Designing an antibody Fv against streptococcal chorismate mutase

The site on Streptococcus chorismate mutase is a mostly helical surface where a few leucines lie among glutamates, lysines and small polar residues. A binder has to cover the nonpolar carbon without stranding the neighbouring charged and polar groups away from water or a partner. All structures and outcomes here come from model predictions, and none from experiment.

Target sequence: MNLEQLRRELDFVDVQLVILLEKRMDLVNQIAAYKKREQIDVLNRKRETSILEMVSTNIQNTDYEKTILETFESIMTHSRLYQYQRLANDKD

Starting Fv: VH: EVQLVESGGGLVQPGGSLRLSCAASGFNLSYRIIHWVRQAPGQGLEWVAYIFGFVGSTSYADSVKGRFTISADTSKNTAYLQMNSLRAEDTAVYYCARPGKASELLGRPRELEYWGQGTLVTVSS VL: DIQMTQSPSSLSASVGDRVTITCRASQSIDDELAWYQQKPGKAPKLLIYSTSSLQSGVPSRFSGSRSGTDFTLTISSLQPEDFATYYCQQYDLDNLRITFGQGTKVEIK

Folding the sequences together gives this model.
């Protein structure tokens, strides 16, 4: 497979990743609304540890462990920041 | 090949201290949760603690909380269980263990597929 | 923490018998249960994960099932090498803690 074909395959994968990230953010929004109603804290360190442990057990190629775990940590960090921002704006 | 090898067991007096090691090979210990599980002579299995090095997360069974400390050294690919204020009821074979990887099933429970051979700790006068 | 109540504590059976061991969870745990076999002087060996999935290399005479919070390990035709102690184990996905059943010693008559 030449470079142009590899780039087309990567573009397809990246579009799927965007679709999944949007779906994840939709769920994050629903969770944020639930946390607001039930007065539950945004940060749950035990839950985030559990998510990263689940990610680690689902990685097939161990060469990608560091990169994939760091990527998920970043996804969760930005989701948490989004939730904090949303709750702060709703305080008015 | 994934391997776990425990060491550092031995005879110690009540109130004493001992440090167990769990040397890992065939995987990077930082990216996997590691559990310690113990078994008193003639008794069942008891979960003791875990460490997930990537997150820096630890947890302990109530029976050892405040007395045992789990840690890891990524440069040596080794986890440690520091046991202080030892009691007779801490006498056991201590295993380290880690979950298997997901194979053909996504999101599967995290069962302990890999175990070391165990190291015996005896707390006696 | 979730409690796992395993029964019986011991049993005696003949080669060829059907053997059943039960674990009951104190609350719903979905399919988050494993079964281990342990022979004297050896580390536990994983037999069954996710309630009913056989680990690679485990004979098909071993099976697992669930009814509500009751989980069952079955050995359809007991063999001499099945003399061992069996443990169920739960893994709490929210806090990553592990709970074992008390164990069942299977003795061959």
């Amino acid at each position: 497979m030449n470079l142009e074909q590899l780039r087309r395959e990567l573009d397809f994968v990246d579009v799927q990743l965007v679709i999944l990230l949007e779906k994840r953010m939709d769920l994050v929004n629903q969770i944020a609304a639930y946390k607001k109603r039930e007065q539950i804290d945004v940060l749950n360190r035990k839950r985030e540890t559990s998510i990263l442990e689940m990610v680690s057990t689902n990685i097939q190629n161990t060469d990608y462990e560091k990169t994939i775990l760091e990527t998920f940590e970043s996804i969760m960090t930005h989701s948490r920041l989004y939730q904090y921002q949303r709750l702060a704006n709703d305080k008015d | 090949e994934v391997q776990l090898v425990e060491s550092g067991g031995g005879l110690v007096q009540p109130g004493g201290s001992l440090r167990l090691s769990c040397a890992a090979s065939g995987f990077n210990l930082s990216y996997r949760i590691i559990h310690w599980v113990r078994q008193a002579p003639g008794q069942g299995l008891e979960w003791v603690a875990y460490i997930f090095g990537f997150v820096g997360s630890t947890s302990y069974a109530d029976s050892v909380k405040g007395r045992f400390t789990i840690s890891a050294d990524t440069s040596k690919n080794t986890a440690y269980l520091q046991m202080n204020s030892l009691r007779a009821e801490d006498t056991a074979v201590y295993y380290c263990a880690r979950p298997g990887k997901a194979s053909e099933l996504l999101g599967r429970p995290r069962e302990l597929e890999y175990w070391g051979q165990g190291t015996l700790v005896t707390v006696s006068s | 923490d979730i409690q796992m109540t395993q029964s019986p504590s011991s049993l005696s059976a003949s080669v060829g018998d059907r053997v059943t061991i039960t674990c009951r969870a104190s609350q719903s745990i979905d399919d988050e249960l494993a079964w281990y076999q342990q022979k004297p002087g050896k580390a536990p060996k994983l037999l069954i994960y996710s309630t009913s999935s056989l680990q690679s290399g485990v004979p098909s005479r071993f099976s697992g099932s669930r009814s509500g919070t009751d989980f069952t390990l079955t050995i359809s035709s007991l063999q001499p090498e099945d003399f061992a102690t069996y443990y169920c184990q739960q893994y709490d996905l929210d806090n990553l803690r592990i709970t074992f059943g008390q164990g069942t010693k299977v003795e061959i008559k």

Numbering runs sequentially along each chain, with no antibody scheme applied. Binder residues are marked heavy or light, and the rest belong to the target. Each variant is built on and compared with the parent, the best design up to that point.

1. Heavy Tyr31Ser, heavy Ser103Pro and light Leu96Ile together give a predicted loss. In the parent, heavy Tyr31 of CDR-H1 lies against Glu65, Lys66 and Leu69, light Leu96 meets Thr49, Ser50 and Glu53, and heavy Ser103 grazes Gln60. The variant has no reliable placement on the target. Serine gives up a broad aromatic surface, which may matter, but the three swaps cannot be separated. None is kept.

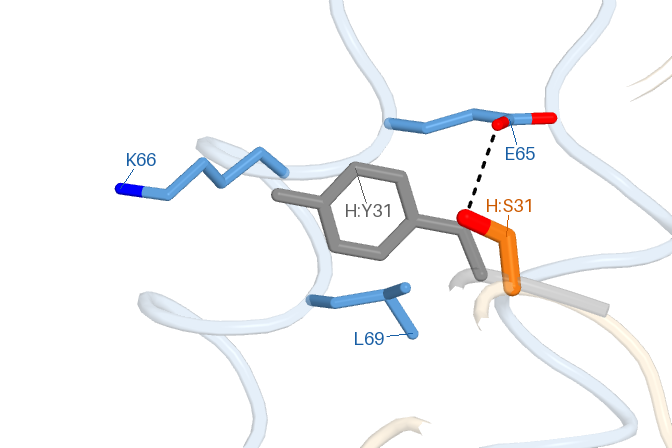
Heavy Tyr31Ser beside Glu65, Lys66 and Leu69, with the old side chain gray, the new one orange and target residues blue. These views use one predicted model apiece and draw its polar contacts as dashes; some don't hold up in repeat predictions, and the text doesn't count them.

2. Light Ile98Phe, in CDR-L3, is predicted to bind worse and is dropped. The isoleucine has no persistent target contact and the variant's pose is uncertain, so contacts do not explain the result. The larger ring might disturb packing within the Fv.

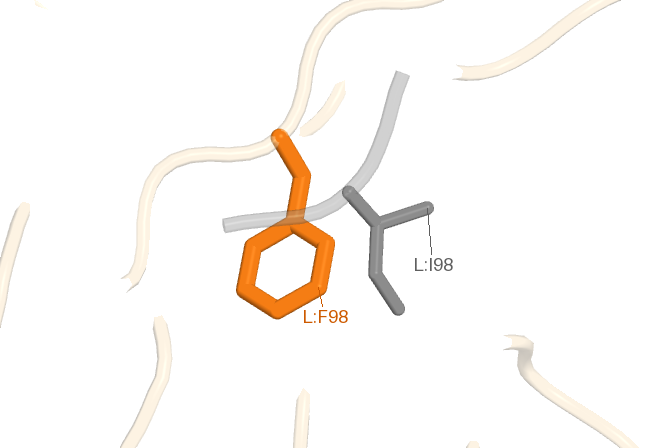
Light Ile98Phe, with no target residue near enough to draw.

3. The variant with heavy Ile33Ser, heavy Val55Pro, light Leu93Val and light Leu96Ile underperforms in silico. Beforehand, heavy Ile33 rests on Glu53, heavy Val55 covers Thr49 and Leu52, the light Leu93 backbone hydrogen-bonds to Ser50, and light Leu96 lies along the same helix. No dependable pose emerges afterwards. Reshaping so much of this patch may spoil its fit, though no single swap can be blamed. The parent stays.

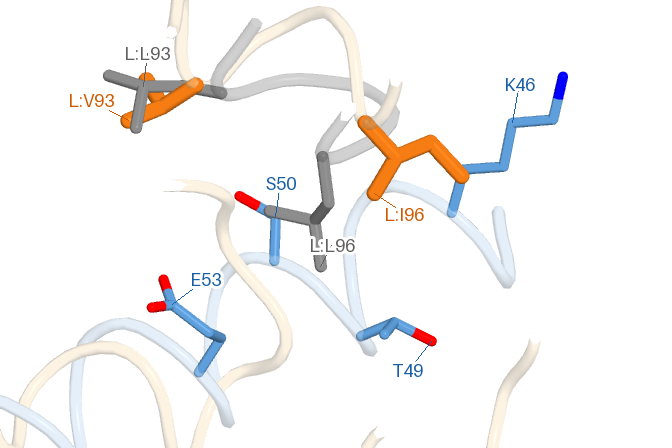
Light Leu93Val and Leu96Ile, overlaid on the parent's pose near Lys46, Thr49, Ser50 and Glu53.

4. With heavy Ala102Asp in CDR-H3, predicted affinity is lower. The alanine sits against Asn58 while its backbone hydrogen-bonds to Gln60 and to the Thr57 backbone. The aspartate variant cannot be placed with confidence. Such a close approach probably leaves too little room or water for a carboxylate, and alanine is retained.

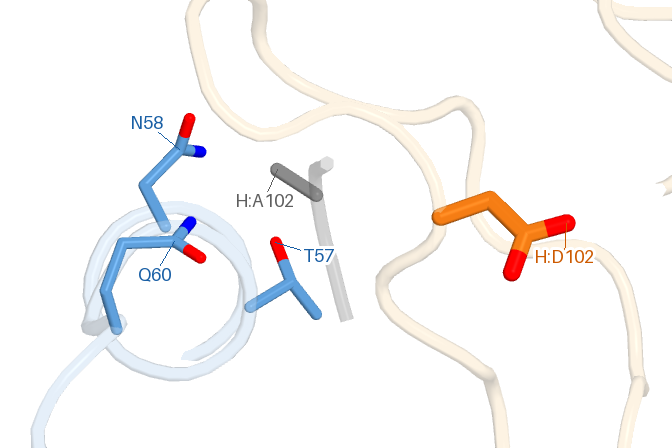
Heavy Ala102Asp, overlaid on the parent's pose near Thr57, Asn58 and Gln60.

5. Heavy Arg110Tyr, also in CDR-H3, is less likely to bind, by the model. Arginine forms a salt bridge with Glu53 that neutral tyrosine cannot reproduce. Losing that pairing is a plausible cause, although the new pose is too uncertain to read. The parent is unchanged.

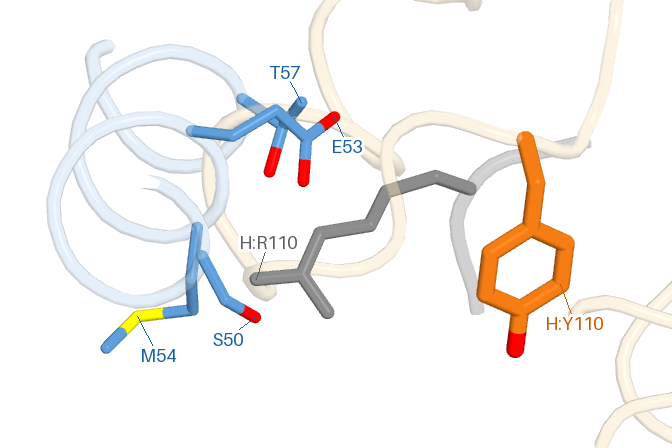
Heavy Arg110Tyr, overlaid on the parent's pose near Ser50, Glu53, Met54 and Thr57.

6. Combining heavy Ser57Asp, heavy Lys101Arg, heavy Glu104Asn and light Leu93Val yields a predicted gain. Heavy Ser57 in CDR-H2 simply rests on Thr49, whereas aspartate adds a hydrogen bond to it and salt bridges to Arg45 and Lys46. Heavy Tyr50 and the heavy Thr58 backbone also gain hydrogen bonds to Lys46. Heavy residue 101 still only brushes the target, heavy 104 stays clear, and light 93 loses its Ser50 bond. An acid facing a basic patch is the likeliest explanation, but it is not tested alone. All four swaps enter the parent.

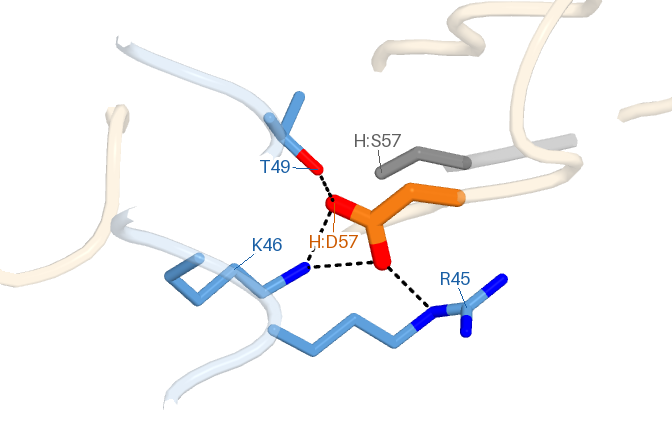
Heavy Ser57Asp with Arg45, Lys46 and Thr49.

7. Heavy Pro99Leu, at the base of CDR-H3, is predicted to bind far better. Proline only skims Glu53 and Thr57, while leucine settles against Glu53. Light Tyr91 also gains contact with Glu53 as heavy Phe52 loses it, light Asp94 pairs with Arg47, and the heavy Gly107 backbone bonds to Asn58. Leucine may cover the glutamate's carbon stem, and releasing proline's backbone constraint may help the surrounding loops seat. This becomes the parent.

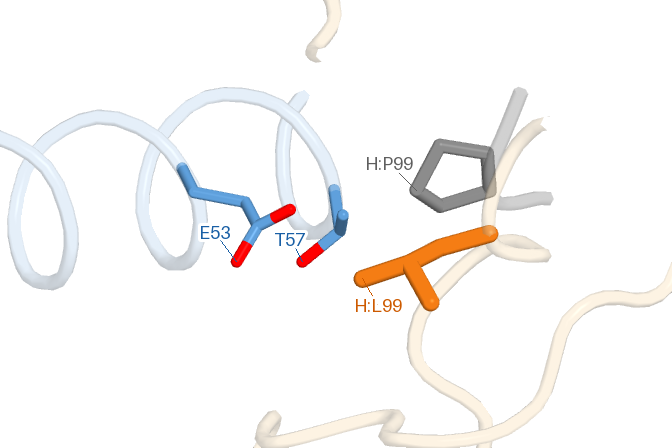
Heavy Pro99Leu with Glu53 and Thr57.

8. The variant carrying heavy Asn28Thr, Gly53Ala and Gly107Leu outperforms the parent in silico. Contacts at these positions are unchanged: heavy 28 grazes Glu65, heavy 53 has no steady partner, and heavy 107 keeps its backbone bond to Asn58. Elsewhere, heavy Phe52 regains Glu53 and heavy Val55 regains Leu52. Replacing flexible glycines could steady the loops, but the individual contributions are unknown. All three swaps carry forward.

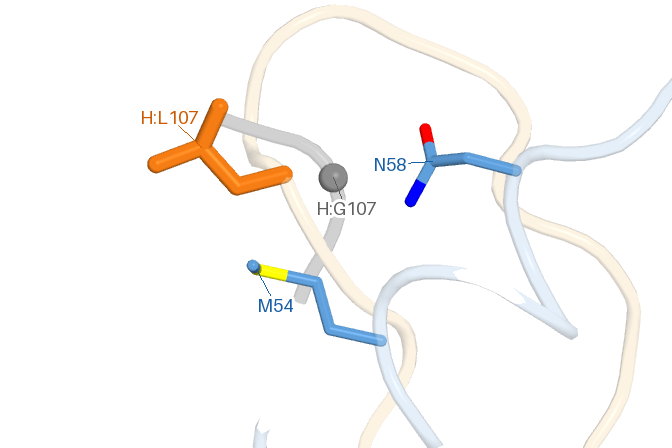
Heavy Gly107Leu with Met54 and Asn58.

9. Heavy Phe52Gly, in CDR-H2, brings a large predicted loss. The ring spans Thr49, Leu52 and Glu53, and glycine holds none of them. Heavy Val55 also loses Leu52, and new contacts from heavy Arg32, Ile33 and Asp57 do not compensate. Removing the ring probably leaves a hollow in the middle of the interface, and the swap is discarded.

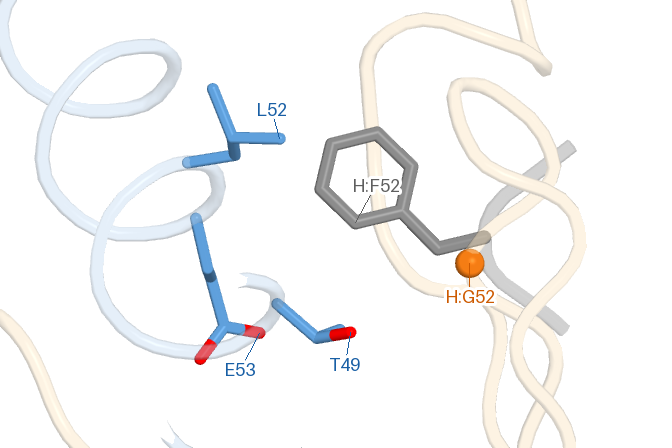
Heavy Phe52Gly with Thr49, Leu52 and Glu53.

10. Heavy Glu111Asp leaves predicted affinity about the same. Neither acid steadily engages the target from this CDR-H3 position, which may be why shortening it matters little. Heavy Ala102 picks up packing against Thr57 without evident benefit, and the parent stands.

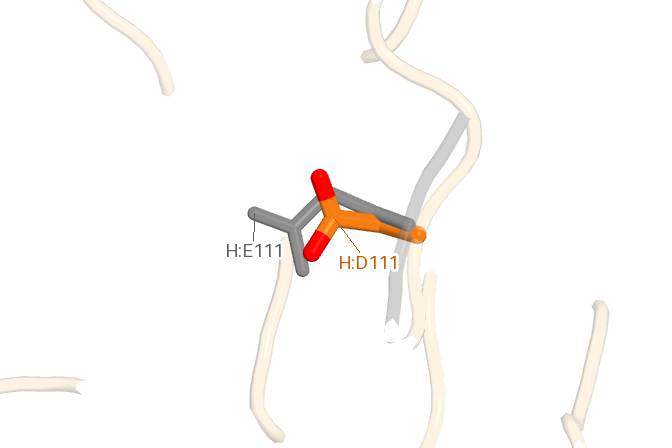
Heavy Glu111Asp, with no target residue near enough to draw.

11. Heavy Tyr50His, in CDR-H2, performs on a par with the parent in silico. A glancing contact with Thr49 gives way to one with Lys46, which also gains packing from heavy Asp57 and a hydrogen bond from heavy Ser59. Either ring seems acceptable at this margin of the site. Tyrosine stays.

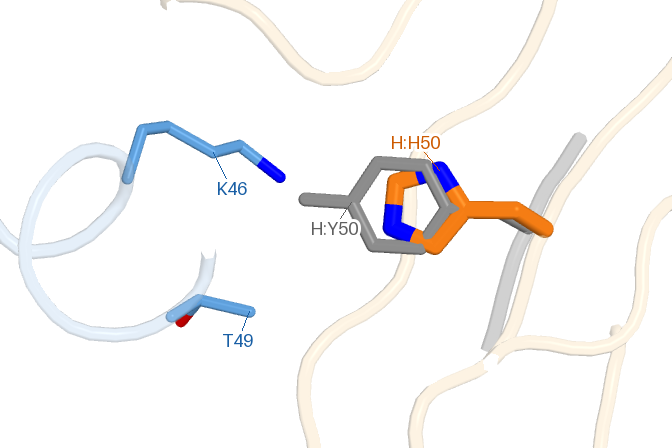
Heavy Tyr50His with Lys46 and Thr49.

12. Heavy Gly100Asn, in CDR-H3, is about as likely to bind as the parent, by the model. Both residues merely brush Thr57, and no other contact changes. The amide apparently fits without finding a partner, and it is not adopted.

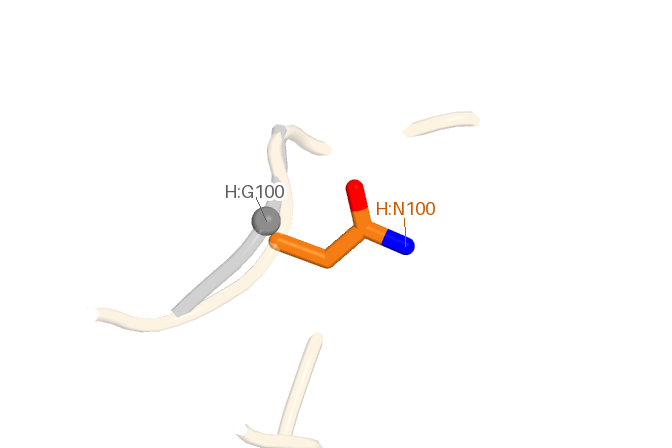
Heavy Gly100Asn, with no target residue near enough to draw.

13. With heavy Thr28His, Tyr31Gln, Phe54Glu and Asp57Tyr, predicted affinity is far lower. In the parent, heavy Tyr31 covers Glu65, Lys66 and Leu69, heavy Phe54 covers Leu69, Glu70 and Glu73, heavy Asp57 hydrogen-bonds to Thr49, and heavy Thr28 grazes Glu65. The variant yields no trustworthy pose. It removes both rings around Leu69 and would put an acid beside Glu70 and Glu73. Both changes are plausibly costly, though neither is isolated. All four swaps are dropped.

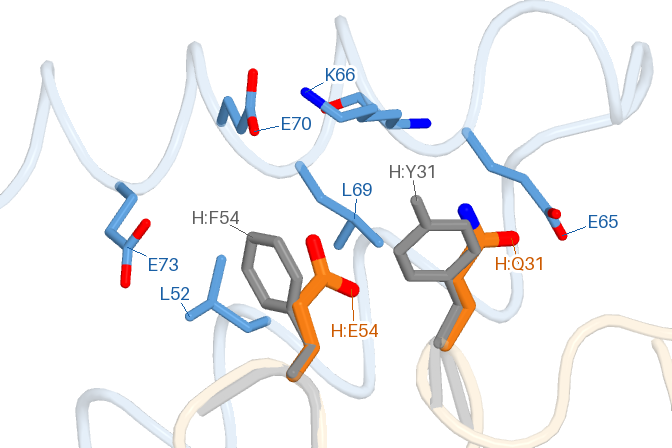
Heavy Tyr31Gln and Phe54Glu, overlaid on the parent's pose near Leu52, Glu65, Lys66, Leu69, Glu70 and Glu73.

14. Heavy Leu107Ile makes essentially no predicted difference. The hydrogen bond to Asn58 comes from the backbone and appears with glycine, leucine and isoleucine alike, so side-chain branching probably counts for little here. The parent keeps leucine.

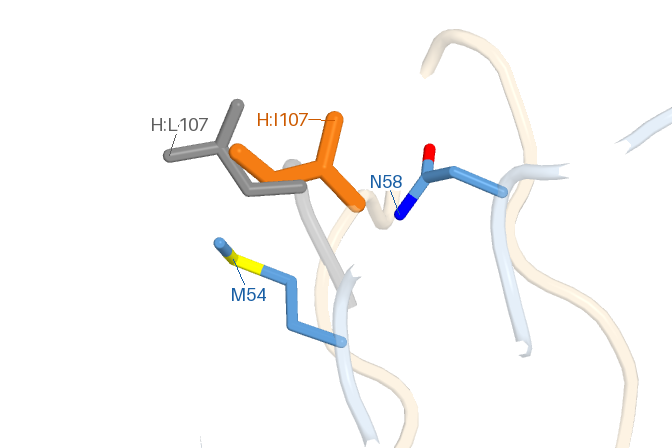
Heavy Leu107Ile with Met54 and Asn58.

15. The variant with heavy Tyr50Phe, heavy Ser59Leu, heavy Arg108Lys and light Tyr91Ser is predicted to bind worse. Heavy Phe50 and Leu59 both press against Lys46. Heavy Lys108 keeps Met54 and a hydrogen bond to Ser50 and avoids arginine's close approach to the like-charged Arg47, but it loses the bond to the Ser50 backbone. Light Ser91 gives up tyrosine's hydrogen bond and packing with Glu53, while heavy Phe52 leaves Glu53 and heavy Val55 leaves Leu52. These central losses may outweigh the gains at the edge. None of the swaps is kept.

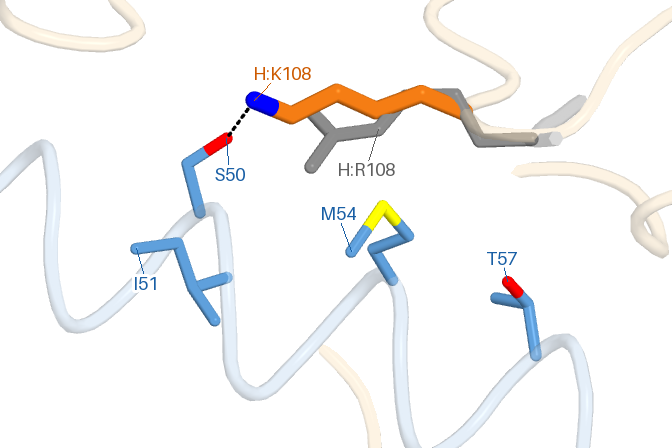
Heavy Arg108Lys with Ser50, Ile51, Met54 and Thr57.

The best design overall is variant 8, which has a confidently modelled interface and is predicted to bind far better than the start. It carries heavy Asn28Thr, Gly53Ala, Ser57Asp, Pro99Leu, Lys101Arg, Glu104Asn and Gly107Leu, plus light Leu93Val.

Final Fv: VH: EVQLVESGGGLVQPGGSLRLSCAASGFTLSYRIIHWVRQAPGQGLEWVAYIFAFVGDTSYADSVKGRFTISADTSKNTAYLQMNSLRAEDTAVYYCARLGRASNLLLRPRELEYWGQGTLVTVSS VL: DIQMTQSPSSLSASVGDRVTITCRASQSIDDELAWYQQKPGKAPKLLIYSTSSLQSGVPSRFSGSRSGTDFTLTISSLQPEDFATYYCQQYDVDNLRITFGQGTKVEIK

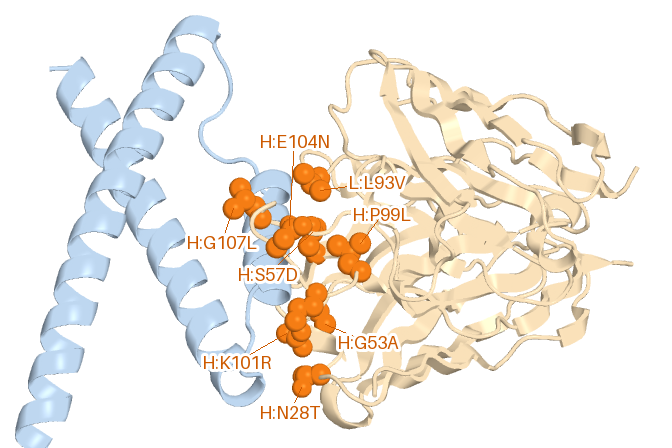
The whole final complex, with the target pale blue, the binder pale orange and side chains that differ from the start as orange spheres.

The predictions favor a binder that surrounds Glu53 and its helical neighbours with substantial nonpolar side chains. Single swaps give the clearest support to phenylalanine at heavy 52 and leucine at heavy 99. Grouped swaps suggest, less firmly, keeping a hydrogen-bonding tyrosine at light 91 and aromatic rings at heavy 31 and 54 around Leu69.

At the basic end of the site, the favored design has aspartates at light 94, paired with Arg47, and at heavy 57, where the Thr49 hydrogen bond persists although the earlier salt bridges do not. CDR-H3 holds Thr57 and Asn58 through the backbones of heavy 102 and 107, with a small neutral residue preferred at 102, and reaches Ser50 through heavy Arg108.

The predictions argue against stripping away the contacting rings, putting an acid at heavy 102 or probably heavy 54, and trading central contacts for peripheral ones. In the starting design they also disfavor tyrosine at heavy 110 and phenylalanine at light 98. The single swaps tried at heavy 50, 100, 107 and 111 are tolerated but offer no predicted gain.